Engineer: The target is a GAF domain-containing protein from Variovorax.

Target sequence: MNLTTDAAAAPYQDLGEVLRQRGVQEALRCLNAEVPHRYTAVFVLDGDLLRNLYMVDKLGEARPEQLAVVPLGSSFCQFVLRDGLLCTEDSREERLLDGSPYQGMVIAYHGVPLTHGDGRLAGTLCHFDLVRQSLSEAQFERLQQAGRLLSDPVLRAAAQGEGG

Starting minibinder: MSKMEEIARKLEEFKPKKPETFYELLKALFEGDKEKAREAMKELYSEGLIFDIFQLVYLLIKEGEKEKAEEIKRIFNEVNQ

The predicted pose of the binder on its target:
């Protein structure tokens, strides 16, 4: 166990404990607080659509209705699901995203998959921003860990028609 | 009905906040008036209507107006700086 991975590490809260005591939304707020990105979000697959079940906006604004359901094929999430991750500090520099509608608007994006218990892909967990942002290796590993912890409770909420 | 007016009508189906400013942005794009487009974009951005702007970009692409969608992205990036 490493006690710290850098000198400025924010307290890494026990996300499992936060999740158990306060739920998914609060776990996402804790995760978002550790990174400079404005947004942290959870999307769940529903056919060829993605449903946004949880979102943190660091500025505290309400989630716009337009984000509730987005087409998979126009989203950056499709590449997370295809390749197991998508990490870019600036989407304008990412050739993988050439031709995507939101390249150059969603600028920073760091995403990992959510999975069903049997390992099937179920959605994404991501940090993103409208300006350039970096994510350290430790912070990305933290995001991967969060994806593993959040998959079951997120998918239960999705199956019950909840979210939000 | 002009192409611009058709797109404006489809945009209104998404019920954007500040629909008049979105209309001015769309009109400026079709007229090639970069100064007015930039002014409308600044207002929309300052009001936090970023995802409504994303919706307009998506709609322009779906309606075959790829060049105008790219113009919105350039203006968005200028304002977002």
């Amino acid at each position: 166990m490493n006690l710290t991975t850098d000198a400025a590490a924010a307290p890494y809260q026990d996300l499992g404990e936060v999740l158990r005591q306060r739920g998914v939304q609060e776990a996402l707020r804790c995760l978002n607080a550790e990174v400079p990105h404005r947004y942290t979000a959870v999307f769940v697959l529903d056919g060829d659509l993605l449903r946004n079940l949880y979102m943190v906006d660091k500025l505290g604004e309400a989630r716009p209705e337009q984000l509730a359901v987005v087409p998979l094929g126009s989203s950056f999430c499709q590449f997370v699901l295809r390749d197991g991750l998508l990490c870019t500090e600036d989407s304008r520099e990412e050739r993988l995203l050439d031709g995507s509608p939101y390249q150059g608007m969603v600028i920073a994006y760091h995403g990992v998959p959510l999975t069903h218990g049997d390992g099937r892909l179920a959605g994404t967990l991501c940090h993103f921003d409208l300006v350039r942002q970096s994510l350290s290796e430790a912070q990305f590993e933290r995001l991967q860990q969060a994806g593993r912890l959040l998959s079951d409770p997120v998918l239960r909420a999705a199956a019950q028609g909840e979210g939000g | 009905m002009s192409k611009m007016e058709e797109i404006a009508r489809k945009l209104e189906e998404f019920k954007p906040k500040k629909p008049e400013t979105f209309y001015e942005l769309l009109k400026a794009l079709f007229e090639g008036d970069k100064e007015k487009a930039r002014e409308a974009m600044k207002e929309l951005y300052s009001e936090g209507l970023i995802f409504d702007i994303f919706q307009l970009v998506y709609l322009l692409i779906k309606e075959g107006e790829k060049e105008k969608a790219e113009e919105i992205k350039r203006i968005f990036n200028e304002v977002n700086q």

Analyst: All structures and binding outcomes here are predictions from modeled complexes, not measurements.

Engineer: F76, in the binder's fifth helix, rests against target M105. What does F76M do?

Analyst: It is predicted to diminish binding. The model cannot place this variant reliably, but flexible methionine may cover M105 less well than a flat ring.

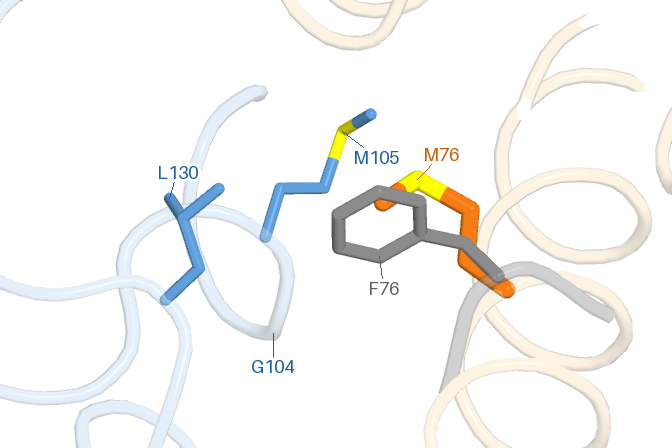
F76M near target G104, M105 and L130, with the old side chain gray, the new one orange and target residues blue. Only one of the repeated predictions is pictured each time, with dashes for its possible hydrogen bonds; a bond that most other predictions lack is treated as absent in the text.

Engineer: What about F76I, at the same contact with target M105?

Analyst: The calculation disfavors it too, again without a dependable pose. Hydrophobicity alone seems insufficient here.

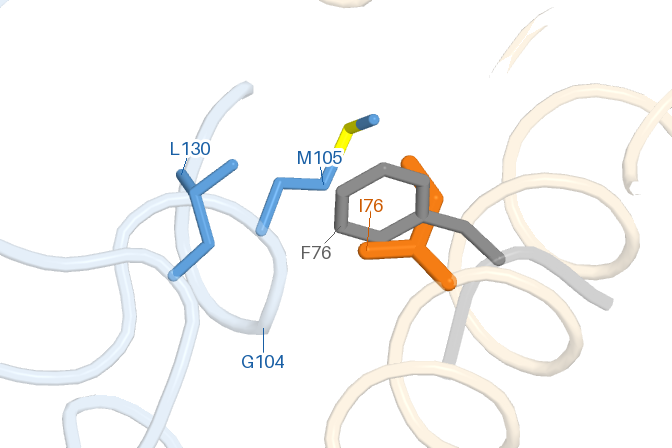
F76I, laid onto the earlier design's pose, near target M105 and L130.

Engineer: D52Q/F76L also replaces the fourth-helix aspartate that hydrogen-bonds to target Q66. How does that fare?

Analyst: It is expected to be a weaker binder, with uncertain placement. Losing the ring would fit the earlier results, though D52Q may contribute.

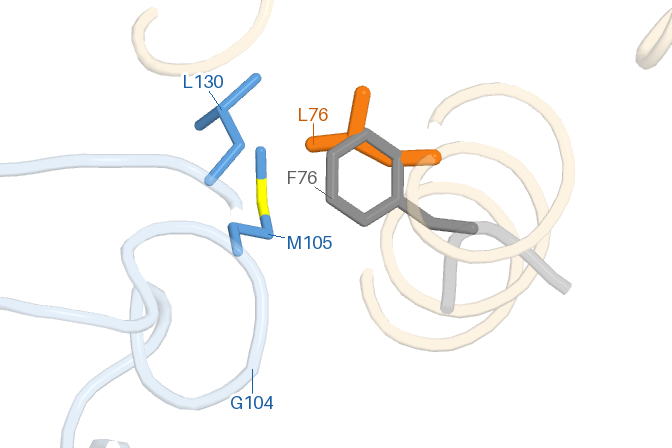
F76L beside target G104, M105 and L130.

Engineer: In the fourth helix, I50 touches target L130, while F51 nestles among target Y39, M55, P64, L67 and F128. And I50F/F51Y?

Analyst: The pair is predicted to be deleterious, and no trustworthy pose emerges. A hydroxyl may suit that largely nonpolar patch poorly, or the extra bulk at 50 may interfere.

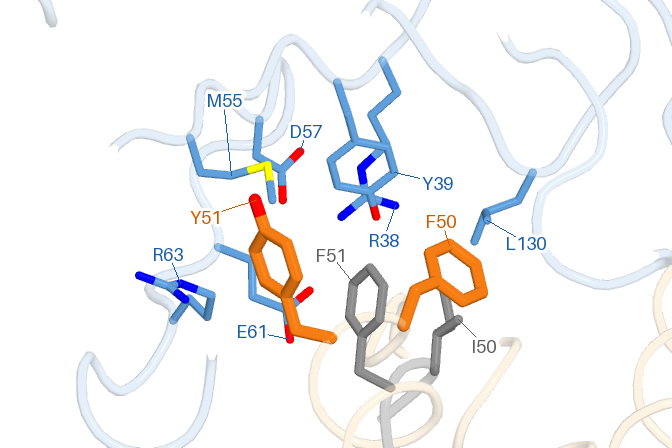
I50F/F51Y near target Y39, M55 and L130.

Engineer: Consider F54S/K73L. F54 contacts target Y102, M105 and V106; K73 touches M105 and hydrogen-bonds to the target backbone at P101 and Q103.

Analyst: Binding is predicted to diminish. The geometry is unresolved, but serine offers little nonpolar surface and leucine's side chain cannot hydrogen-bond, so either could be responsible.

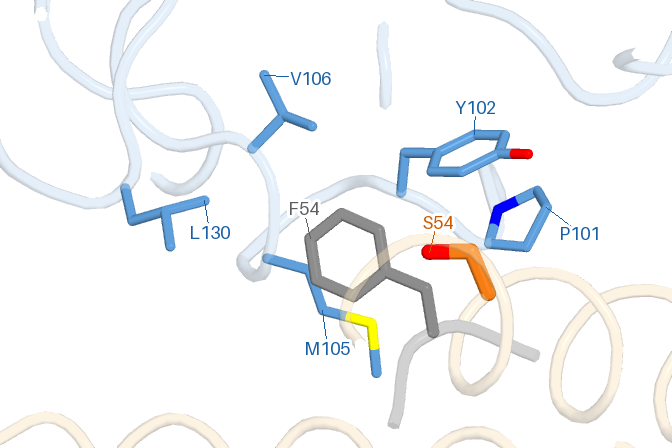
F54S beside target Y102, M105 and V106.

Engineer: Does I50V, shortening the side chain against target L130, matter?

Analyst: It is predicted to be neutral, though the pose is uncertain. Isoleucine's extra carbon apparently adds little. The starting design remains the running best.

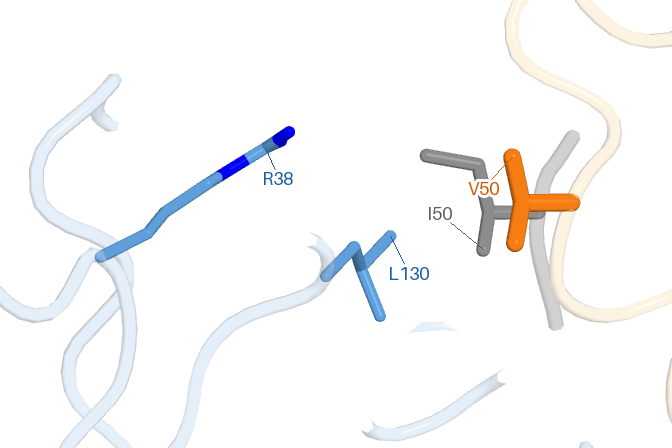
I50V near target R38 and L130.

Engineer: Further along that helix, Y58 meets target S74 and Y102, and I61 meets target P101. What about Y58Q/I61F?

Analyst: This is predicted to boost binding and becomes the running best. Q58 keeps the Y102 contact, and F61 lies against P101. Aromatic rings often stack well on proline, a plausible explanation, although neither replacement is tested alone.

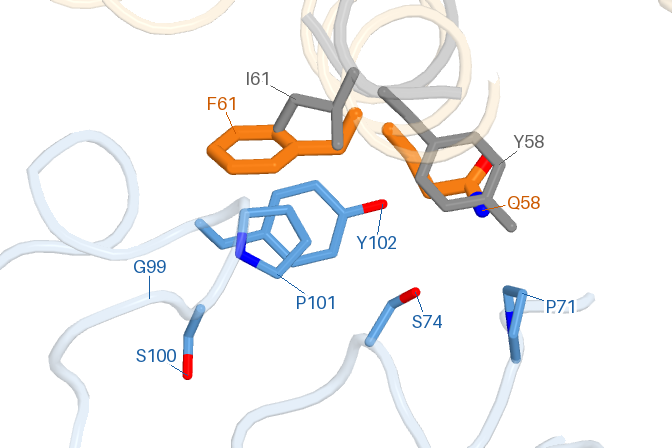
Y58Q/I61F near target S74, P101 and Y102.

Engineer: First-helix F14 grazes target Q66, and G48, in a binder loop, has no lasting contact. How does F14M/G48S compare?

Analyst: It is predicted to be tolerated, without gain, so the running best stands. M14 makes no persistent contact, S48 brushes target E61, and binder F51 picks up Q66. These changes look peripheral.

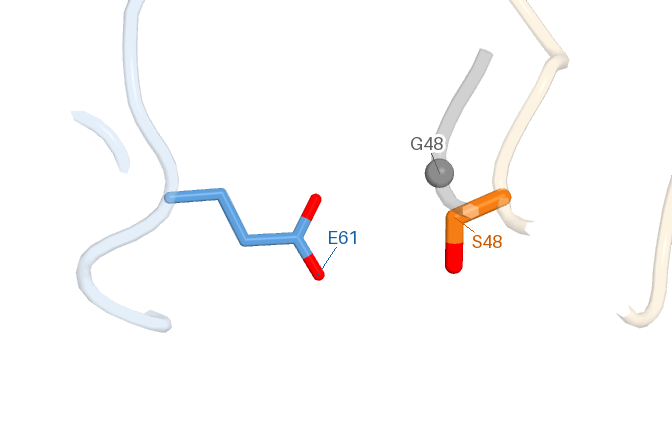
G48S beside target E61.

Engineer: Q58W/F61W enlarges the residues touching target Y102 and P101. What happens?

Analyst: Predicted binding is about unchanged, and the pair is not kept. W58 contacts target P71 and Y102 and hydrogen-bonds to S74. W61 contacts target S74 and P101 and hydrogen-bonds to the G99 backbone. The added contacts don't explain the flat result.

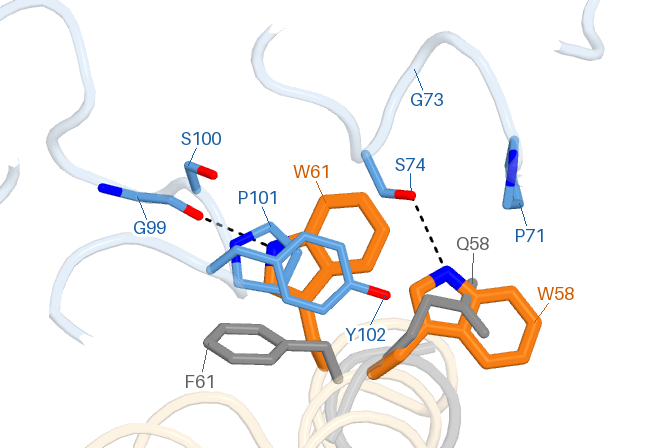
Q58W/F61W near target P71, S74, G99, P101 and Y102.

Engineer: F14I/D52H changes both the light touch on target Q66 and the hydrogen bond to it. What is the outcome?

Analyst: It is expected to be a much stronger binder, and is the new running best. I14 forms a backbone hydrogen bond with Q66 and contacts target L67, while H52 lies against target P64 and L67. Binder F51 trades those two for target R63, and F76 gains target L130. Uncharged side chains may suit this loop's nonpolar parts better than aspartate, but the pair shares the credit.

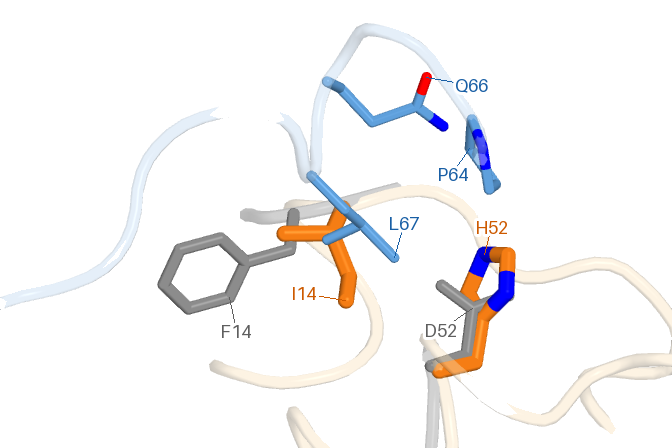
F14I/D52H beside target P64, Q66 and L67.

Engineer: F51 now touches target Y39, M55 and R63, and F61 touches target S100 and P101. What of F51I/F61L?

Analyst: The calculation strongly disfavors it and finds no reliable arrangement. Smaller aliphatic side chains probably cover less than the rings, though which loss matters more is unclear.

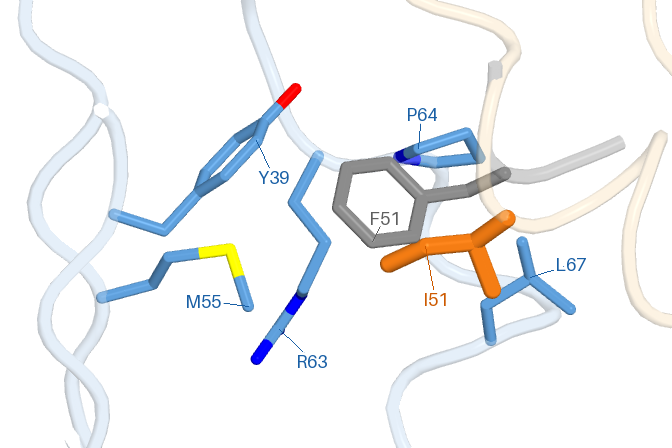
F51I near target Y39, M55 and R63.

Engineer: And G48R/F61M? G48 skims target E61, while binder F61 sits on target S100 and P101.

Analyst: It is predicted to be severely damaging. R48 forms a salt bridge with target E61 but approaches the positive target R38. M61 only grazes target G99, and binder F51 shifts from target M55 and R63 to P64 and L67. Repulsion or the lost proline contact could outweigh the salt bridge.

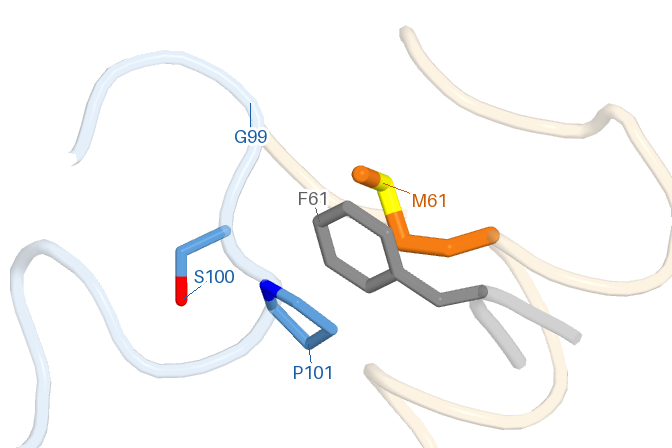
F61M near target G99, S100 and P101.

Engineer: Binder Q55, in the fourth helix, leans on target L67. What does Q55Y do?

Analyst: It is predicted to be beneficial and is carried forward as the running best. Y55 still meets L67, probably giving the leucine a broader nonpolar face. Elsewhere, I14 settles against target Q66, F51 reaches target F128, and Q58 moves from target Y102 to P71.

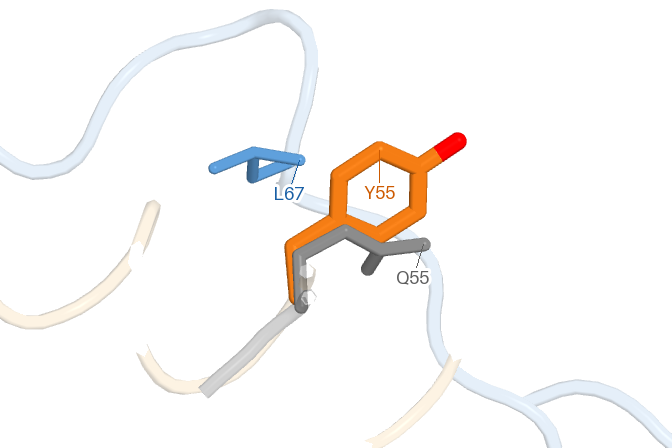
Q55Y beside target L67.

Engineer: Neither loop residue K15 nor fifth-helix A69 consistently touches the target. How about K15D/A69L?

Analyst: A weaker binder is expected. D15 brushes target Q66 and L69 reaches target P101, but binder F51, I53 and F54 lose target F128, M105 and L130, respectively. New edge contacts may come at the center's expense.

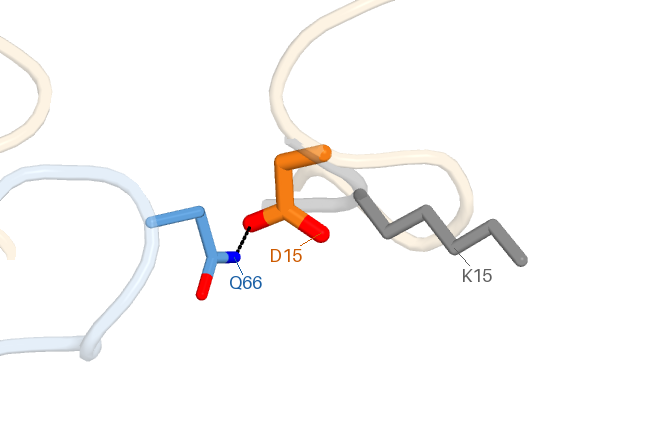
K15D near target Q66.

Engineer: Take I50V/F54V. I50 lightly touches target Y39, E61 and L130, while F54 covers target Y102, M105, V106 and L130.

Analyst: Binding is predicted to diminish sharply. V50 contacts L130 and makes a backbone hydrogen bond with E61. V54 gains target L67 but loses V106 and L130, and F51 loses target F128. Since I50V alone looked neutral in the starting design, the missing ring is the likelier cause.

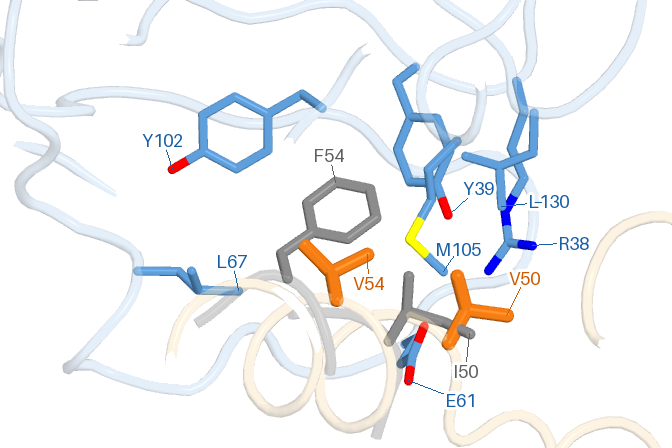
I50V/F54V near target E61, L67, Y102, M105 and L130.

Engineer: I14 contacts target Q66 and L67, and F51 contacts target Y39, M55, R63 and F128. What about I14M/F51W?

Analyst: The pair is predicted to be highly deleterious. W51 keeps those partners and adds target E61, P64 and L67, but M14 swaps L67 for P64, and binder H52 loses both. Tryptophan may crowd out its neighbors, though I14M could share the blame.

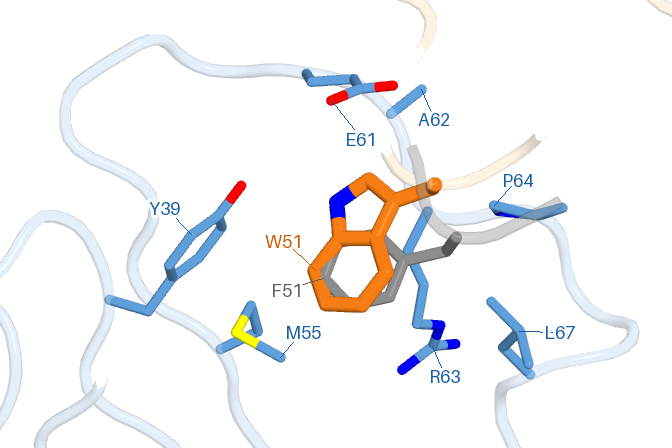
F51W among target Y39, M55, R63, P64 and L67.

Engineer: Which design comes out best overall?

Analyst: The one carrying F14I/D52H/Q55Y/Y58Q/I61F. It is expected to bind much more strongly than the start, and its interface is modeled with confidence.

Final sequence: MSKMEEIARKLEEIKPKKPETFYELLKALFEGDKEKAREAMKELYSEGLIFHIFYLVQLLFKEGEKEKAEEIKRIFNEVNQ

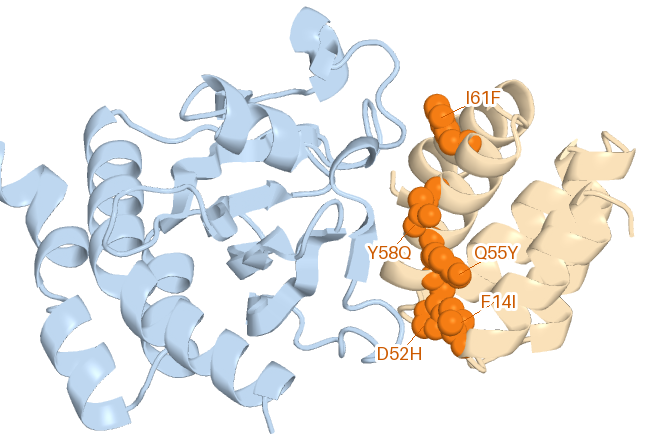
The final complex, with the target pale blue, the binder pale orange and side chains that differ from the start as orange spheres.

Engineer: What does this target want from a binder?

Analyst: The predictions favor phenylalanine at binder 51, against target Y39, M55 and F128, and at 54 and 76, around target M105 and L130. They favor an aromatic ring at 61 over target P101, and uncharged I14, H52 and Y55 around target L67. Binder K73, N77 and N80 supply hydrogen bonds to the target backbone, though their individual worth is untested. Positions 50 and 58 appear more forgiving.

The calculation disfavors variants that trade those phenylalanines for nonaromatic residues, enlarge 51 or put arginine near target R38, although most of that evidence comes from paired replacements. Extra contacts alone do not ensure better predicted binding, especially when they displace existing ones.